Client: How does a binder grip a surface that mixes exposed aromatic rings with acidic loops? My target is an Imm33 domain-containing immunity protein from Bacteroidota.

Target: MASFFSDKKSSTSPQKAFKESNDTAVFTTKFVLDDKKEITYVTHESDDGAWQFFSDDEFMDFEKVAKVVGLGEIIERDRTVLELADMPIGHYAYRKNISDKWTVQRQEE

Starting nanobody: QLQLVESGGGLVQAGGSMRLSCAASRNVVSYRVGWHRQAPGKQRELVAKIFETLTNYADSVKGRFTISRDNTKNTVYLQMNSLKVEDTAVYYCAAFRQRSGDQYWGQGTQVTVSS

Predicted structure:
Amino acid sequence: MASFFSDKKSSTSPQKAFKESNDTAVFTTKFVLDDKKEITYVTHESDDGAWQFFSDDEFMDFEKVAKVVGLGEIIERDRTVLELADMPIGHYAYRKNISDKWTVQRQEE
Amino acid sequence: QLQLVESGGGLVQAGGSMRLSCAASRNVVSYRVGWHRQAPGKQRELVAKIFETLTNYADSVKGRFTISRDNTKNTVYLQMNSLKVEDTAVYYCAAFRQRSGDQYWGQGTQVTVSS
């Protein structure tokens, strides 16, 4: 049984699911949605439990670049975010690109 | 409020080296910290940025400049080697945090590269 050849696509944390429904409003940016930039930075906010999904783009005014979408749209765009579904509030995750592993850190207040 | 103070600039001959320091008034671990530069009559441009273990460089400085940080001193450094006249500019430290949109700038330090 050569299972290591047959499991390449299914090895991502398939059992993790967000507690939030796919219709839950989450934040992202026009860079991720419109420019199709890779998601490289994810936050789970302690203040309100919000999830935010960012690319490596910088901006001066969040309101001008921010987009609200359903969580399901993010997951459909990039299933690797499911690896973060159990990330607690007050934490963030980052990676160099979509092929890199997530590094999770506690936010400093 | 976060204050950033640059130091280390000055006059250096082409081919020389210089190290800039950006001292932050508090912890900047959650910020993307970068060096930007502006030559007379030109637009400000990103030179290098650091976030956690991730670094990025403008093509014009790759291999010559190195950004690093010392979190125990709340300081970010820019080591500039093989300096060229075209590196002459005011260098600014900036800290940016995506989740809040916060952005802070230092007052700048002049770097002048003479031939």
């Amino acid at each position: 049984m050569a299972s290591f050849f047959s499991d390449k696509k299914s090895s991502t944390s398939p059992q993790k699911a967000f507690k939030e429904s796919n219709d839950t409003a989450v934040f992202t940016t026009k860079f991720v949605l419109d420019d199709k930039k890779e998601i490289t930075y994810v936050t789970h906010e302690s203040d309100d439990g919000a999830w935010q999904f960012f690319s490596d783009d910088e901006f001066m005014d969040f309101e001008k670049v921010a987009k609200v979408v359903g969580l399901g749209e993010i997951i459909e765009r990039d299933r690797t975010v499911l690896e973060l579904a159990d990330m607690p509030i007050g934490h963030y995750a980052y990676r160099k690109n979509i092929s890199d592993k997530w590094t999770v850190q506690r936010q400093e207040e | 409020q976060l204050q950033l103070v640059e130091s280390g600039g000055g006059l250096v001959q082409a081919g020389g080296s210089m190290r800039l320091s950006c001292a932050a008034s508090r912890n900047v671990v959650s910020y993307r910290v970068g060096w930007h530069r502006q030559a007379p009559g030109k637009q400000r441009e990103l030179v290098a940025k650091i976030f956690e273990t991730l670094t990025n460089y403008a093509d014009s400085v790759k291999g010559r400049f190195t950004i690093s940080r010392d979190n125990t001193k709340n300081t970010v450094y820019l080591q500039m080697n093989s300096l060229k006249v075209e590196d002459t500019a005011v260098y600014y430290c900036a800290a940016f945090r995506q989740r809040s949109g916060d952005q802070y700038w230092g007052q700048g330090t002049q770097v002048t590269v003479s031939s």

Consultant: Rings offer packing surfaces, while carboxylates need water or polar partners. All structures and binding changes here are computed, with no confirming measurement. Numbering runs sequentially along each chain, without an antibody scheme.

Client: Estimate whether N27R, E52I, Q98Y and R99F together improve, impair or maintain binding. N27 hydrogen-bonds to target E108, E52 touches target Y92 and Y94, Q98 meets target Y41, F54 and F59, and R99 salt-bridges target E45.

Consultant: They likely impair it severely. No reliable pose emerges, so contacts cannot explain why.

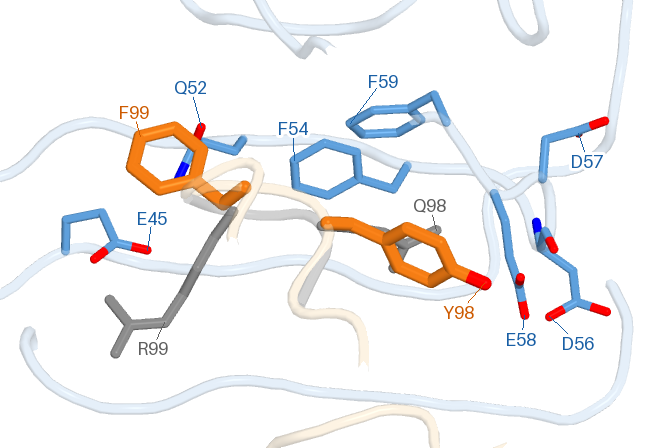
Q98Y and R99F overlaid on the parent pose near target E45 and F54, with old side chains gray, new ones orange and target residues blue. Throughout, dashed lines are the polar contacts of just the one model drawn; the text follows the consensus of the predictions, so the two can differ.

Client: What would you expect from E52R with Q98F? The old residues hydrogen-bond to target Y92 and the target S55 backbone, respectively.

Consultant: Expect weaker binding. R52 keeps its bond and pairs with target E108, while F98 loses target S55 and F59. Either mutation could be responsible.

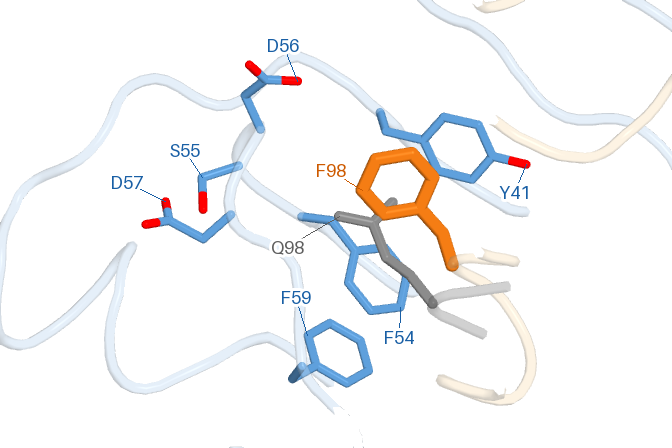
Q98F beside target Y41, F54 and S55.

Client: Predict the outcome of S30E in CDR1, where serine makes no lasting contact.

Consultant: Complex formation is predicted to be favoured. E30 hydrogen-bonds to target Y41 and lies against that ring and target Y92, so longer reach probably helps. S30E enters the parent sequence.

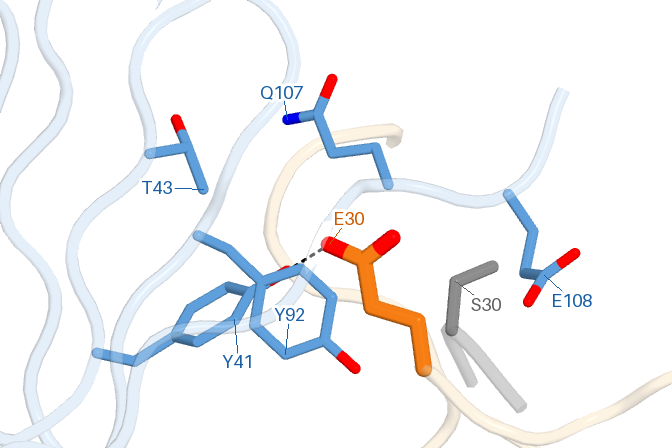
S30E beside target Y41 and Y92.

Client: If the parent sequence acquires E30N, E52P, Q98F and Q103F, which way does binding move? The first three positions touch target aromatics, and Q103 grazes target E58 and M60.

Consultant: Sharply downward, most likely. N30 shifts to target Q107 and E108, and F103 meets target M60. Losing hydrogen bonds to target Y41, Y92, S55 and D57 may contribute.

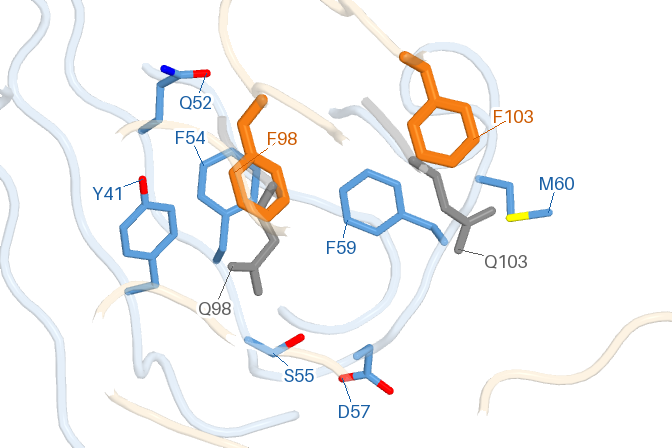
Q98F and Q103F near target F54, F59 and M60.

Client: Does combining K49R, F51Y, E52G and F96Y sacrifice binding strength? K49 pairs with target D56, F51 and E52 meet target tyrosines, and F96 rests against target E58 and F59.

Consultant: Yes, a large loss is predicted. R49 bridges target D56 and E58, but the other three hardly reach the target, suggesting that lost packing outweighs added charge pairing.

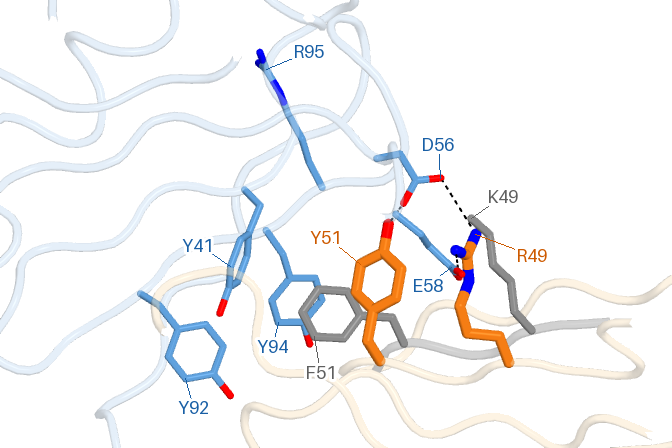
F51Y and K49R near target D56, E58 and Y94.

Client: Label the N27R, F96R variant as gain, loss or neutral. N27 now skims target E108, while F96 covers target E58 and F59.

Consultant: A large predicted loss. The arginines salt-bridge target E108 and E58, yet binder Q98 loses target F54, S55 and F59. Matching charges apparently cannot repay that disruption.

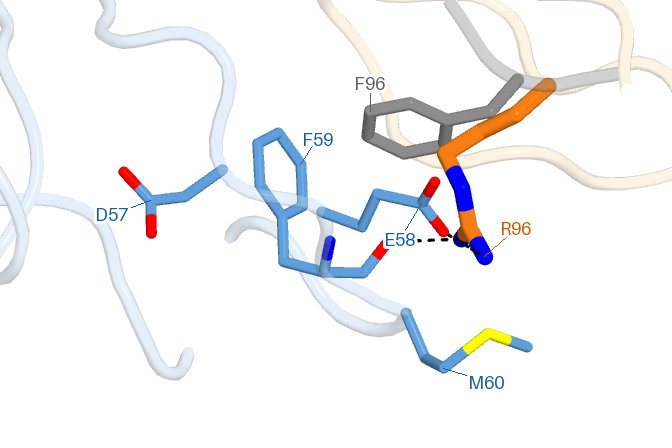
F96R beside target E58 and F59.

Client: Estimate the effect of E30D, R32L, E52D and Q103L. Both glutamates hydrogen-bond to target tyrosines, R32 pairs with target D56, and Q103 brushes target E58 and M60.

Consultant: They likely impair binding greatly, and no dependable pose results. The shorter aspartates might fall short of their partners, but that is conjecture.

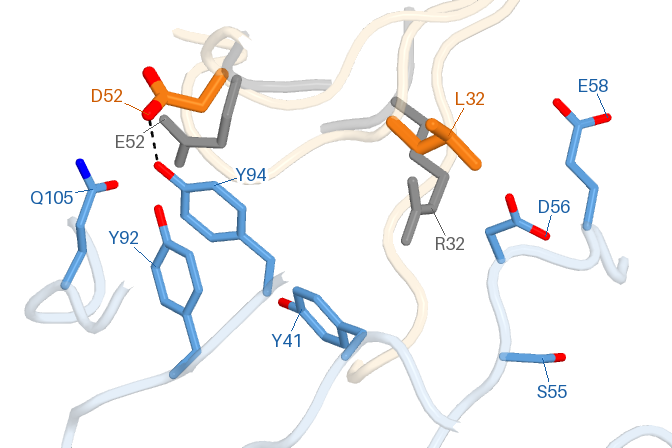
E52D and R32L near target D56, Y92 and Y94.

Client: What would you expect from E52Y alone? This CDR2 glutamate lies against target Y92 and Y94, hydrogen-bonding to the former.

Consultant: Expect weaker binding. Y52 preserves those contacts, but binder L54 loses target Y94. Perhaps the bulky ring displaces its neighbour.

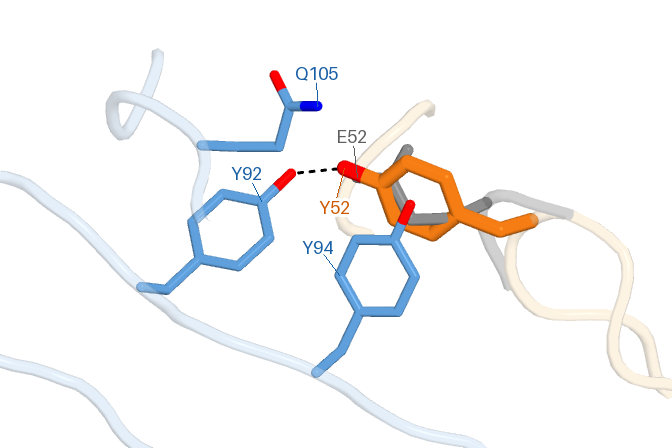
E52Y beside target Y92 and Y94.

Client: Predict the outcome of R99Y in CDR3. The arginine touches target T43 and Q107 and salt-bridges target E45.

Consultant: Complex formation is predicted to be strongly disfavoured. Y99 makes only glancing contacts, the salt bridge disappears, and binder E30 loses target Y41. The ring probably fits poorly and unsettles nearby contacts.

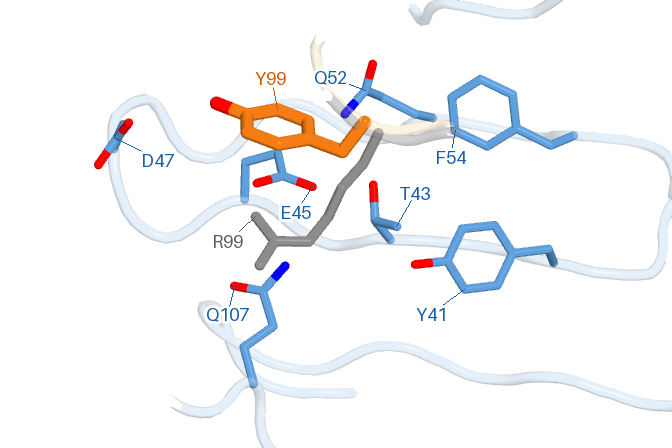
R99Y near target T43, E45 and F54.

Client: Suppose the parent sequence acquires Q98V and R99S: where does binding go? Q98 contacts target rings and the target S55 and D57 backbone, while R99 pairs with target E45.

Consultant: Downward, most likely. V98 retains target Y41 and F54, but its side chain cannot hydrogen-bond. S99 makes little contact, and binder E30 again loses target Y41. These polar losses plausibly add up.

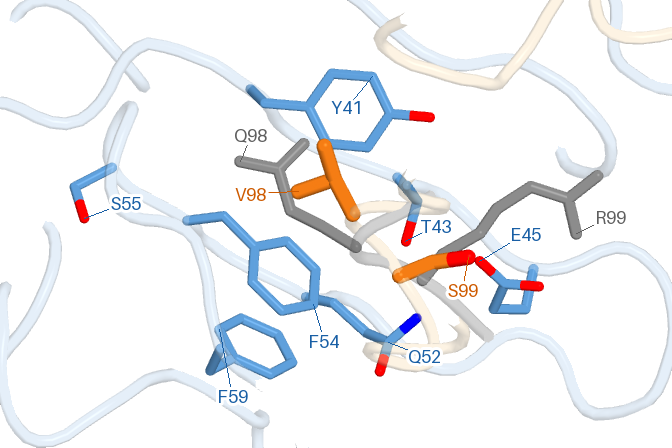
Q98V and R99S near target Y41, E45 and F54.

Client: Does F51V with F96I sacrifice strength? F51 sits against target Y41 and Y94, and F96 against target E58 and F59.

Consultant: Yes, predicted strength falls steeply, leaving no trustworthy pose. Smaller, branched side chains may be unable to replace broad rings.

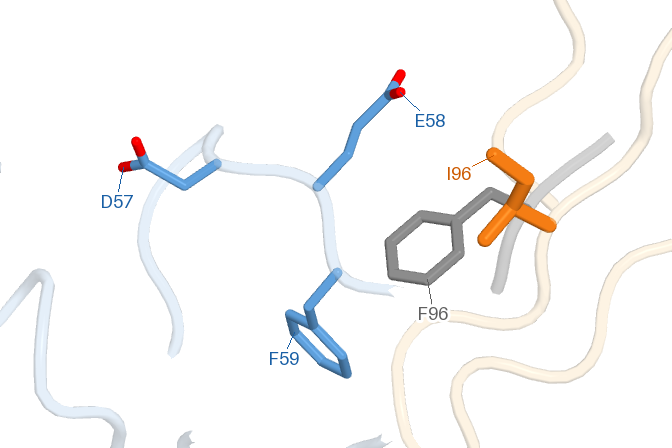
F96I beside target E58 and F59.

Client: Label K49L, E52D, L54P and G101A together as gain, loss or neutral. K49 pairs with target D56, E52 meets target Y92 and Y94, L54 lines target Y94, R95 and K96, and G101 grazes target F59 and M60.

Consultant: A large predicted loss. The pose is too uncertain to reveal a cause.

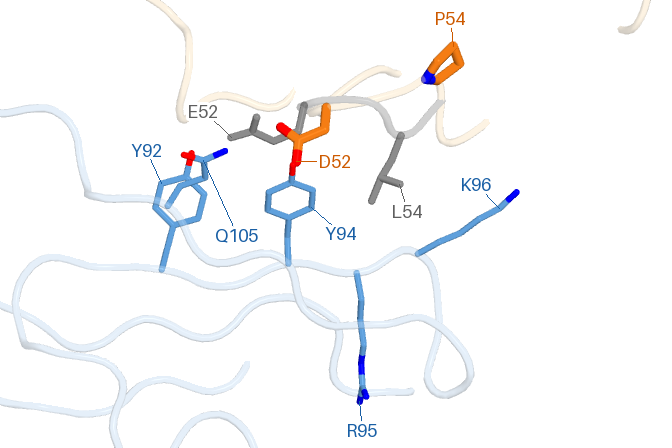
E52D and L54P overlaid on the parent pose near target Y92, Y94 and K96.

Client: Estimate the effect of K49F with R99L. The old residues salt-bridge target D56 and E45, respectively.

Consultant: They likely impair binding severely. No convincing pose emerges, though swapping two cations for hydrocarbons beside target acids is a plausible cause.

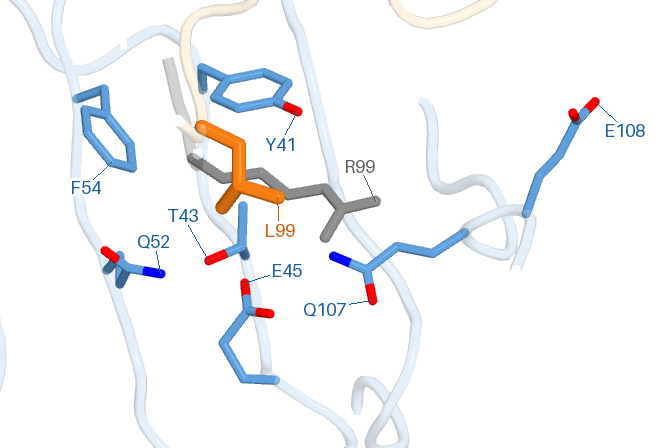
R99L near target T43 and E45.

Client: What would you expect from E52G with Q98F? E52 hydrogen-bonds to target Y92, and Q98 to the target backbone amid Y41, F54 and F59.

Consultant: Expect stronger binding, probably, so both join the parent sequence. G52 only brushes target Y94, F98 lies against target Y41, F54 and D56, and binder R32 adds a salt bridge to target E58. Glycine may let the interface settle differently. Each mutation also appears in losing variants, so context seems important.

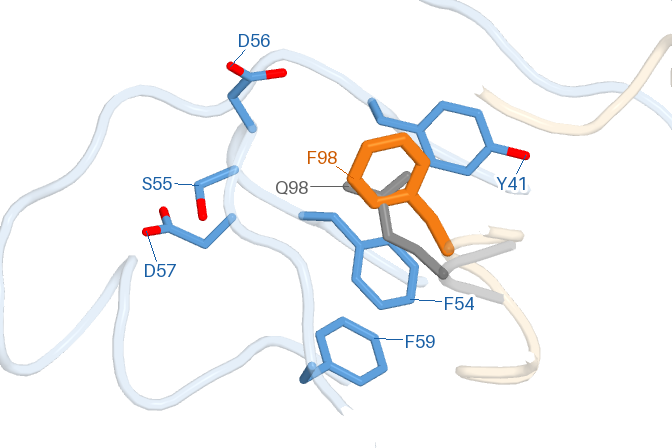
Q98F beside target Y41, F54 and D56.

Client: Predict the outcome of F98R, replacing that ring against target Y41, F54 and D56.

Consultant: Complex formation is predicted to be disfavoured. R98 keeps the aromatic contacts, bonds to the target S55 backbone and pairs with target D56, while binder Q103 loses its bond to target E58. These contacts do not readily explain the decline.

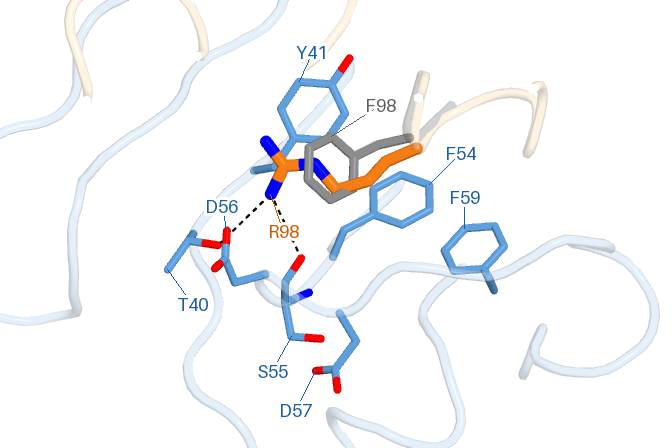
F98R near target F54, S55 and D56.

Client: If the parent sequence acquires V29D, R32V, F98R and R99S, which way does binding move? V29 touches target E108, R32 bridges target D56 and E58, F98 covers target Y41 and F54, and R99 pairs with target E45.

Consultant: Upward, most likely, and all four are kept. R98 holds both rings and bonds to the target S55 backbone, while S99 meets target F54. Yet V32 hardly touches the target, salt bridges vanish, and D29 sits near like-charged target E108. Perhaps R98 fits better once the other two arginines go, but no mutation can be credited alone.

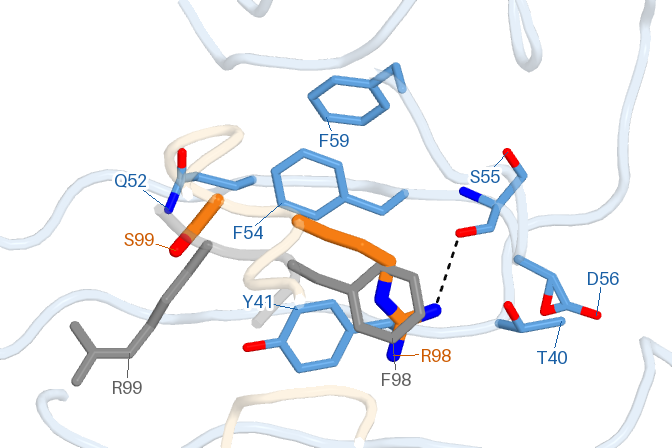
F98R and R99S near target Y41, F54 and S55.

Client: Which design is best overall?

Consultant: That variant, carrying V29D, S30E, R32V, E52G, Q98R and R99S. It is predicted to bind far better than the start, with a confidently modelled interface.

Final nanobody: QLQLVESGGGLVQAGGSMRLSCAASRNVDEYVVGWHRQAPGKQRELVAKIFGTLTNYADSVKGRFTISRDNTKNTVYLQMNSLKVEDTAVYYCAAFRRSSGDQYWGQGTQVTVSS

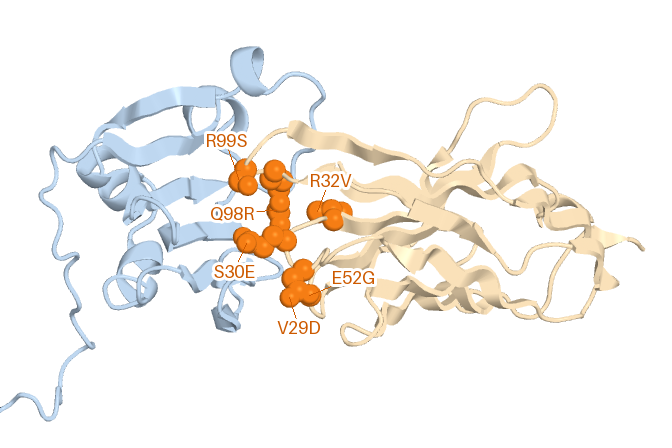
The final complex, with the target pale blue, the binder pale orange and side chains that differ from the start as orange spheres.

Client: What does this target want from a binder?

Consultant: The predictions favour covering its aromatic surface. Keep binder F51 against target Y41, Y92 and Y94, binder L54 along target Y94 through K96, and binder F96 against target E58 and F59, although none is varied alone. Glutamate at binder position 30, reaching target Y41, is the only isolated gain.

Binder position 98 favours a side chain spanning target Y41 and F54, with phenylalanine or arginine preferred according to its neighbours. Glycine at 52 and serine at 99 work in particular combinations. Avoid tyrosine at either position, shrinking binder F51 and F96 together, and adding salt bridges at the expense of packing.